Designing a minibinder against serine acetyltransferase

The target is a bacterial serine acetyltransferase: MFENIKADIARLGDGKASWRALARGLLSQGFQAILVYRFFHWLHTLNIPAQPVRFLVERTIEITTGISIPAKCDIGKGLRIHHFGGVILHPTTRLGDNCTLYHHVTIGDRGGHGGAASIGNNVMIGAGAKIIGEITIGDGCKIGANAVVNCDMPPDSTATSPPIILKRRQE

The starting binder is: MEKVIKAIKYLIEEEKNSDDPSQDVIDNLEMILVEVEGYPYTKESLDILINQYFFGPGGEGLDEDELEMYQNKKDEILEQL

Modelled complex:
């Protein structure tokens, strides 16, 4: 737990976990949600029952930040979430070290069957991206804004979605 | 878009070589680069994309110097269109 949080703090600063980075992070909704996840994930790994407190705290964080990271997720150290809102991770999500998420990212299963993605290290996931299904995303991948990823990505791959095509409606 | 891509790459290298580089600035520029290398953007749609990464939902958490810095980088990118 503490080693992961130290790395999370370092992502907020110059690569070192400082009191300044921690103070800045405590005002960040992304870091607040990460802390709550780290605490309840740690209790989960120790088989310590946390209900009903976990429900109340997780619900409060979801309401105040718009970020849902279930305790069962397996997330490596140094997670950075830019901004806030609309971030929803499935409980079976695996996410490696030093990943970066923007707002409005969804990592989910395929309609209640199978699990969610296994995502490697140093992956950047752009705002609004949807990662759907029990797929593997290799290290160093970059996923652009609003991309829908539903197949495996080899390491160091890029997935993007085209911007809208503006047409005047002829009715 | 070649000019836009070159400008973004220049800004990334400039930040990496600065006295006090910000990984947040580099992350934001790299994500914008990913998008513009994938598809051509109009000036209007690029403006929206840059705002999404630089300022997010409302720019909260950025002080006056940070807002000016991001606005200057945005202007430099958009000038290429």
């Amino acid at each position: 737990m503490f080693e992961n949080i130290k790395a999370d703090i370092a992502r907020l600063g110059d690569g070192k976990a400082s009191w300044r980075a921690l103070a800045r992070g405590l005002l960040s909704q992304g870091f607040q949600a990460i802390l709550v996840y780290r605490f309840f994930h740690w209790l989960h790994t120790l088989n310590i029952p946390a209900q009903p407190v976990r429900f109340l705290v997780e619900r409060t964080i979801e309401i105040t930040t718009g970020i849902s990271i279930p305790a069962k997720c397996d997330i490596g150290k140094g997670l950075r979430i830019h901004h806030f809102g609309g971030v929803i991770l499935h409980p079976t999500t695996r996410l490696g070290d030093n990943c970066t998420l923007y707002h409005h990212v969804t990592i989910g299963d395929r309609g209640g069957h199978g699990g969610a993605a296994s995502i490697g290290n140093n992956v950047m996931i752009g705002a609004g991206a949807k990662i759907i299904g029990e797929i593997t995303i290799g290290d160093g991948c970059k996923i652009g804004a609003n991309a829908v990823v539903n197949c495996d990505m080899p390491p160091d791959s890029t997935a993007t979605s085209p911007p809208i095509i503006l047409k005047r409606r002829q009715e | 878009m070649e000019k836009v891509i070159k400008a973004i790459k220049y800004l990334i290298e400039e930040e990496k070589n600065s006295d006090d580089p910000s990984q947040d600035v580099i992350d934001n520029l790299e994500m914008i680069l990913v998008e513009v290398e994938g598809y051509p953007y109009t000036k209007e749609s690029l403006d929206i994309l840059i705002n999404q990464y630089f300022f997010g939902p409302g720019g909260e958490g950025l002080d006056e110097d940070e807002l000016e810095m991001y606005q200057n980088k945005k202007d430099e990118i958009l000038e290429q269109l």

All structures and outcomes here are computed from predicted models of the interface, not measured.

The first design edits the binder's second helix with Asn28His and Val34Ile, and is predicted to bind far better than the start. His28 keeps the asparagine's hydrogen bonds to target Tyr102, while its ring adds packing against that tyrosine and target His82. Ile34 extends the valine's contact with target Lys142 to Thr158. Either gain could contribute, and both edits pass into the current lead.

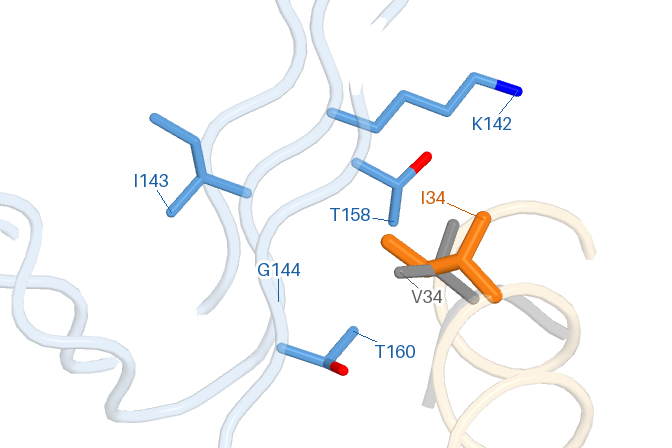
Val34Ile near target Lys142 and Thr158, with the old side chain gray, the new one orange and target residues blue. Each close-up shows one of several predicted models, with close polar atoms joined by dashes; the description keeps to bonds found in a majority of the models.

His28Tyr with Glu35Thr is predicted to diminish binding sharply. In the current lead, His28 rests against target His82 and Tyr102, and Glu35 hydrogen bonds to the backbone of target Ala145. The edited binder cannot be placed reliably, so there are no new contacts to interpret, and the pair is dropped.

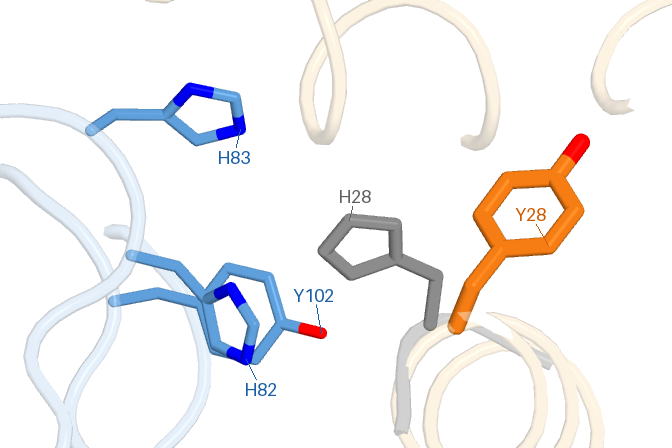
His28Tyr beside target His82, His83 and Tyr102.

Combining Ile34Val and Gly38Ala leaves predicted binding about the same, and the current lead stays. Val34 gives up target Thr158, while Ala38 settles against target Thr160. These changes may cancel, or His28 may account for most of the earlier gain.

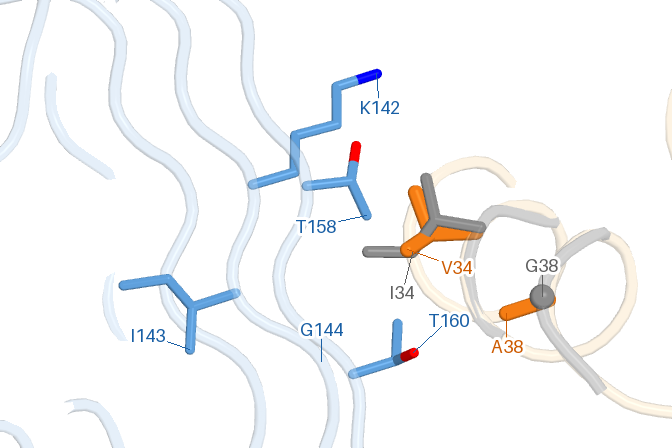
Ile34Val and Gly38Ala near target Lys142, Thr158 and Thr160.

With Glu30Asp and Phe54Ser, the binder is predicted to bind much worse, so neither is kept. Asp30 gains a salt bridge to target Lys142 and packing on Met124, but Ser54 loses the phenylalanine's faint contact with target His83. Binder Glu35 and Tyr41 also lose packing, which suggests a shifted fit that the new salt bridge cannot offset.

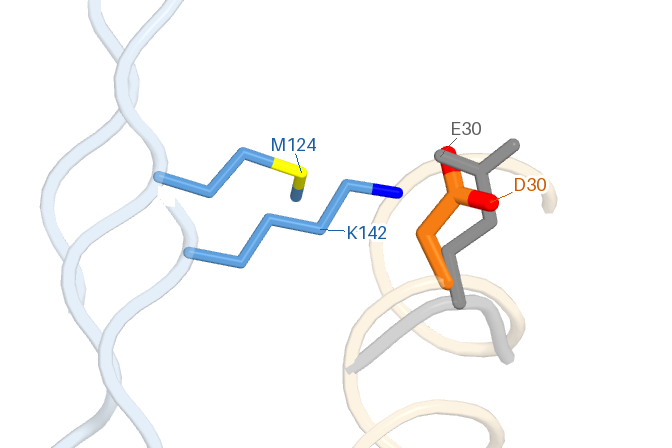
Glu30Asp beside target Met124 and Lys142.

Ile34Thr, Phe55Lys and Glu66Gln together are predicted to diminish binding and are set aside. Thr34 holds target Lys142 but not Thr158, and binder Tyr53 loses its hydrogen bond to the backbone of target Ala127. Positions 55 and 66 hardly meet the target before or after, and the cause cannot be assigned to one edit.

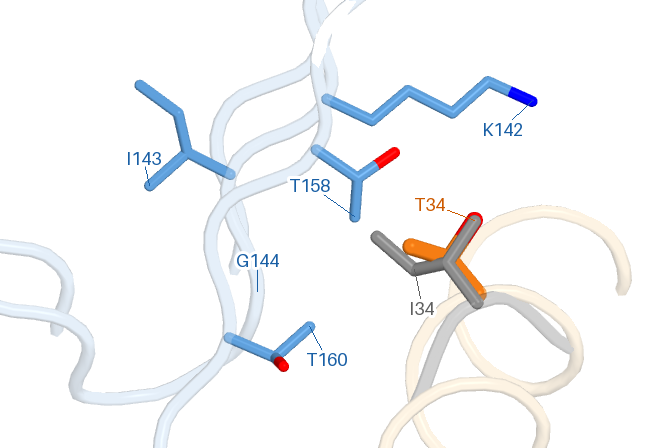
Ile34Thr near target Lys142 and Thr158.

A design carrying Gln52Tyr and Gly56Ala is predicted to bind worse than the current lead, which stands. Tyr52 spreads beyond the glutamine's contact with target Ala127 to His103 and Ala145, and Ala56 meets target His83. Meanwhile binder Glu35 comes off Ala145 and binder Pro57 off His83, so the added bulk may simply displace existing contacts.

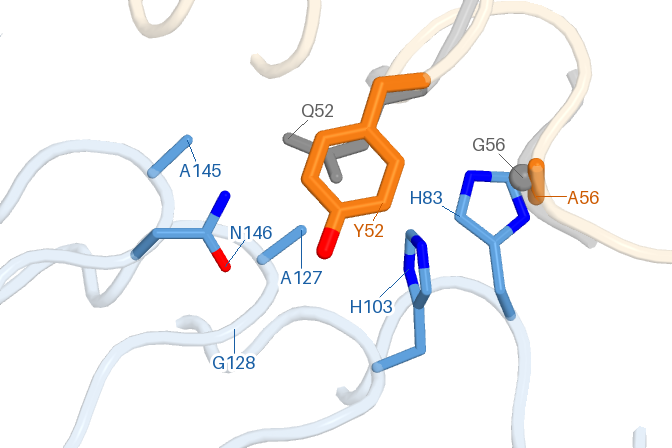
Gln52Tyr and Gly56Ala among target His83, His103, Ala127 and Ala145.

Glu35Asp plus Pro57Asp is predicted to boost binding, and this becomes the current lead. The shorter acid at 35 preserves the packing on target Gly144 and Ala145 and the backbone hydrogen bond to Ala145. In the loop after the third helix, Asp57 exchanges the proline's packing on target His83 for glancing contacts with Phe84, His103 and His104. The contacts do not readily explain the gain.

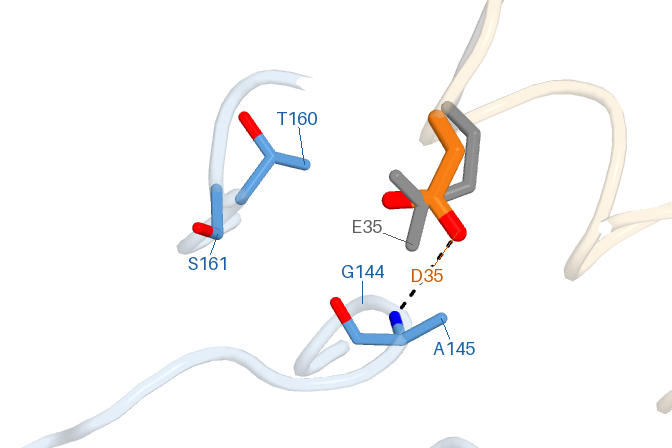
Glu35Asp beside target Gly144 and Ala145.

The pair Tyr53His and Gly56Tyr is predicted to bind far worse and is discarded. From the third helix, Tyr53 packs against target Tyr102, Gly126, Ala127 and Ala145 and hydrogen bonds to both alanine backbones. His53 retains only the Tyr102 packing and a backbone bond to target His83, probably because it is too short. Tyr56 gains contacts with target His83, Phe84 and His103, apparently without making up the loss.

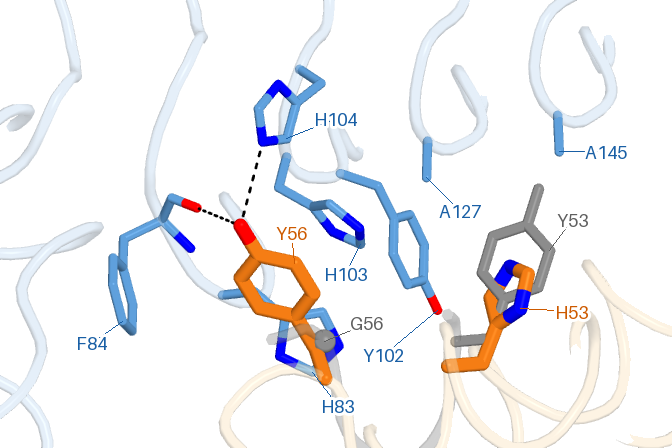
Tyr53His and Gly56Tyr among target His83, Phe84, Tyr102, His103, Ala127 and Ala145.

Predicted binding is essentially unchanged by Ile34Thr with Phe55Thr, and neither is adopted. Thr34 loosens from target Lys142 and Thr158, and Thr55, like the phenylalanine, only brushes target His83. Binder Tyr53 loses hold of target Ala127, but new contacts may compensate, including a salt bridge from binder Asp27 to target Arg11.

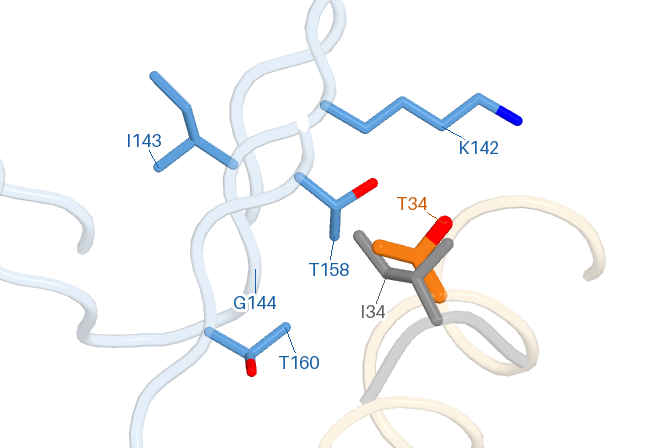
Ile34Thr near target Lys142, Thr158 and Thr160.

Ser45Gln and Glu60Asp give a design predicted to bind better, which takes over as the current lead. The longer Gln45 packs against target Pro163, which serine scarcely reached. Glu60 merely grazed target Phe84, whereas Asp60 packs on target His83 and hydrogen bonds to it, a natural pairing of carboxylate and imidazole. Binder Gln52 also gains a hydrogen bond to target His103.

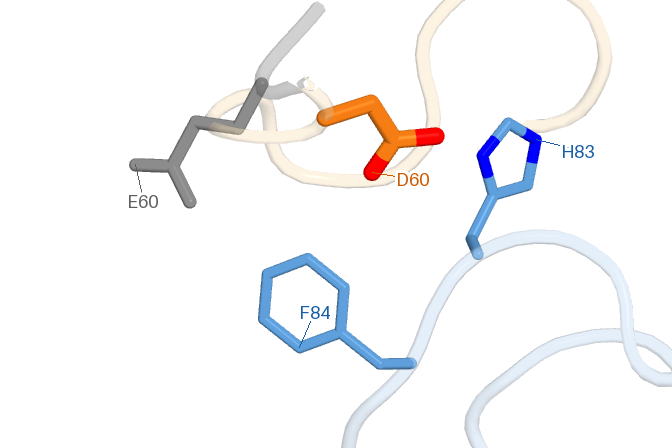
Glu60Asp beside target His83 and Phe84.

Pro21Asn together with Gly38His is predicted to bind about as well as the current lead, which is retained. Position 21 remains at the fringe of target Asp14. His38 adds packing on target Thr158 and Thr160, but as with alanine, filling this space brings no net gain.

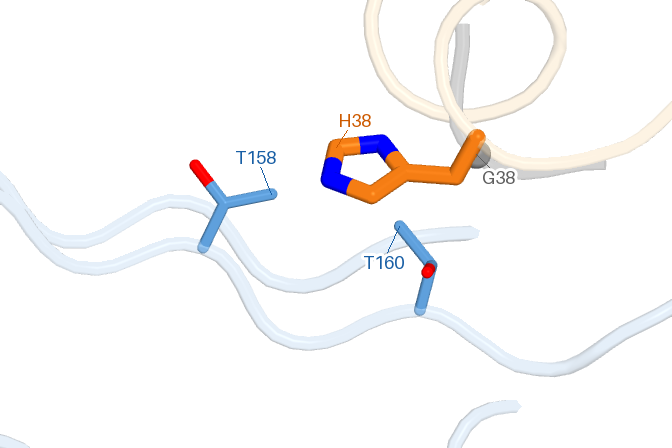
Gly38His beside target Thr158 and Thr160.

Making His28Gly, Gly38Asn and Gln52Glu at once is predicted to diminish binding, and the design goes no further. Gly28 keeps just the backbone bond to target Tyr102, losing the ring's packing and its other hydrogen bond. Asn38 touches target Thr160, and Glu52 preserves the bond to target His103. The missing ring is a likely cause, though binder Asp57 and Asp60 also lose hydrogen bonds.

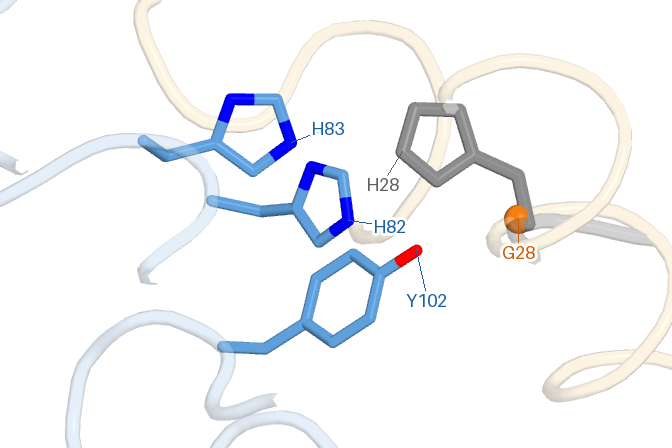
His28Gly beside target His82 and Tyr102.

The combination of Tyr39Lys, Gln52Glu and Leu62Tyr is predicted to boost binding and becomes the current lead. In the loop after the second helix, Tyr39 only packed against target Ser161, Pro162 and Pro163. Lys39 still lies along the prolines but adds hydrogen bonds to Ser161 and the backbone of Ser161 and Pro162, a plausible source of the gain. Glu52 keeps its bond to target His103, and Tyr62 comes just within reach of target His83.

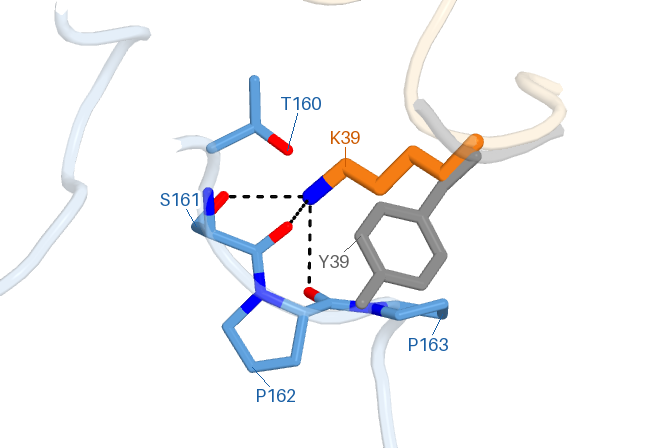
Tyr39Lys along target Ser161, Pro162 and Pro163.

With Leu49Phe and Asp60Asn, the design is predicted to bind much worse and is rejected. Phe49 packs on target Ala145, which leucine barely reached, but Asn60 loses the aspartate's hold on target His83. The hydrogen bond that binder Asp57 now makes to target His104 goes too. The charge at 60 may help seat this loop, though the bulkier Phe49 could also be responsible.

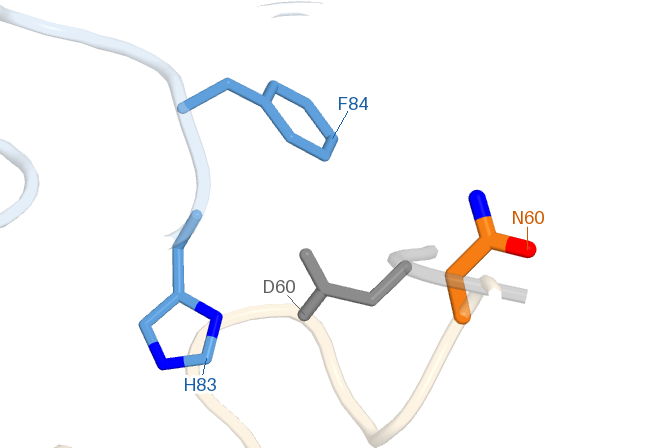
Asp60Asn near target His83 and Phe84.

Asp35Asn, Leu49Glu and Glu52Thr are jointly predicted to diminish binding, leaving the current lead in place. Asn35 loses the bond to the backbone of target Ala145, and the short Thr52 loses the one to target His103. Glu49 remains as peripheral as the leucine. The two lost bonds probably explain the decline.

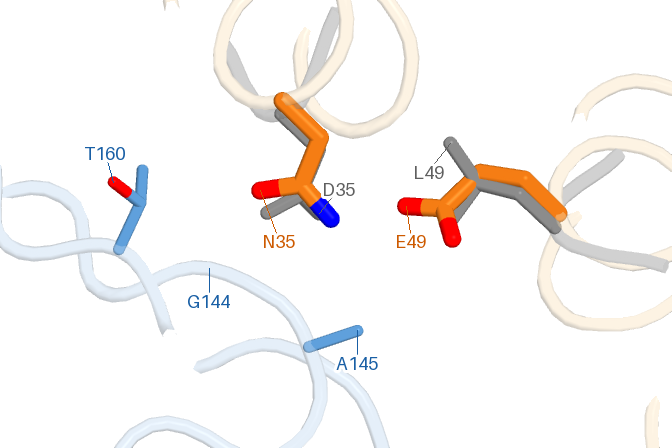
Asp35Asn and Leu49Glu near target Gly144, Ala145 and Thr160.

A binder with Ile34Phe and Glu52Gly is predicted to bind worse, so these edits are not carried forward. Phe34 covers more of the target, adding Ile143 and Thr160, but Gly52 has no side chain to bond with target His103. Binder Lys39 and Tyr53 each lose a contact as well, so the large ring may disturb the fit.

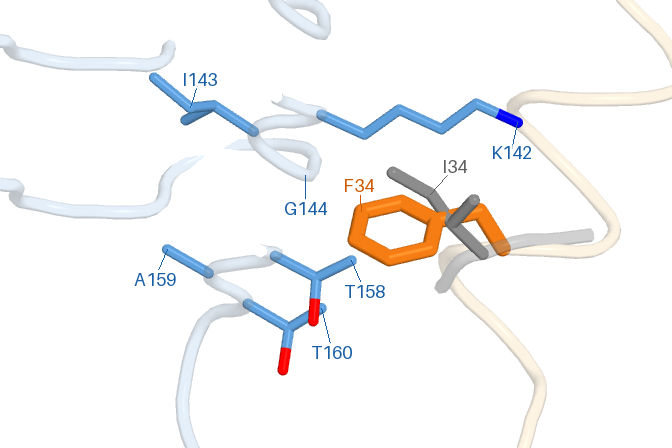
Ile34Phe against target Lys142, Ile143, Gly144, Thr158 and Thr160.

Asp35Thr with Tyr53Phe is predicted to diminish binding, and the current lead holds. Thr35 keeps the bond to target Ala145 but leaves Gly144. Phe53 preserves the tyrosine's packing yet, lacking the hydroxyl, cannot bond to the backbones of target Ala127 and Ala145. Together with the histidine variant, this suggests that position 53 needs both the ring and its polar tip.

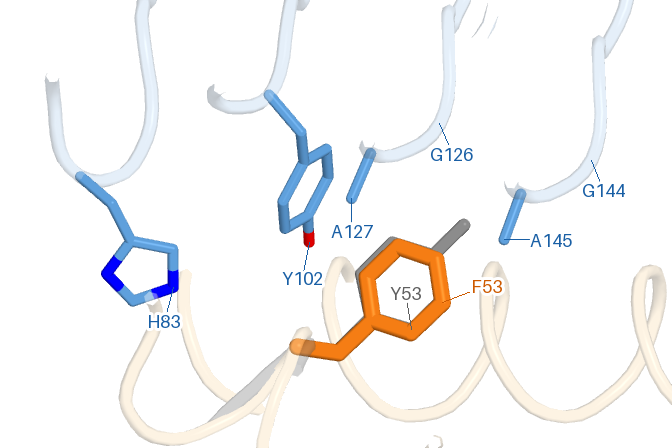
Tyr53Phe among target Tyr102, Gly126, Ala127 and Ala145.

Phe54Thr and Gly56Ala yield a design predicted to bind worse, and both are dropped. Neither position makes firm target contact before or after. Binder Phe55 moves onto target His83 and His103, while binder Asp57 loses target His104. The effect is probably indirect, through the shape of the helix end and loop.

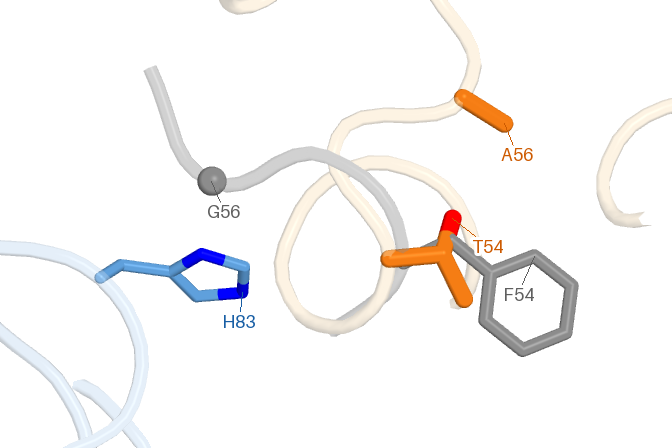
Gly56Ala and Phe54Thr near target His83, with the old binder laid onto the new pose.

The best design overall carries Asn28His, Val34Ile, Glu35Asp, Tyr39Lys, Ser45Gln, Gln52Glu, Pro57Asp, Glu60Asp and Leu62Tyr. It is predicted to bind far better than the start, through a confidently modelled interface.

Its sequence is: MEKVIKAIKYLIEEEKNSDDPSQDVIDHLEMILIDVEGKPYTKEQLDILINEYFFGDGGDGYDEDELEMYQNKKDEILEQL

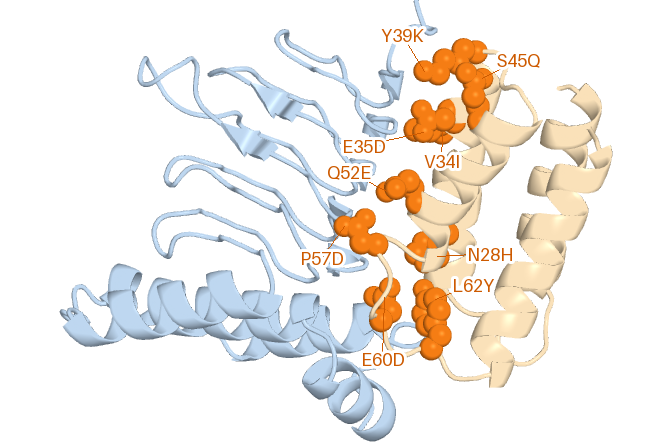
The whole final complex, with the target pale blue, the binder pale orange and side chains that differ from the start as orange spheres.

For this target, the predictions favor two binder rings against its Tyr102: histidine at 28, which also meets target His82, and tyrosine at 53, whose hydroxyl reaches the target backbone at Ala127 and Ala145. The unedited binder residues Asp24, Asp27 and Met31 cover target Arg80, His82, Tyr102 and Met124. Position 34 suits a medium side chain such as isoleucine. Exposed target backbone is well served by aspartate at 35 and lysine at 39, while binder Glu52, Asp57 and Asp60 supply acidic partners for target His103, His104 and His83, respectively.

The predictions disfavor designs that replace His28 or Tyr53, neutralize Asp35 or Asp60, shorten the side chain at 52, or replace Phe54 or Gly56, despite how little those last two touch the target. Extra bulk at 34, 38, 49 or 52 adds contacts without a predicted gain. Because every edit comes with others, each of these preferences is an inference.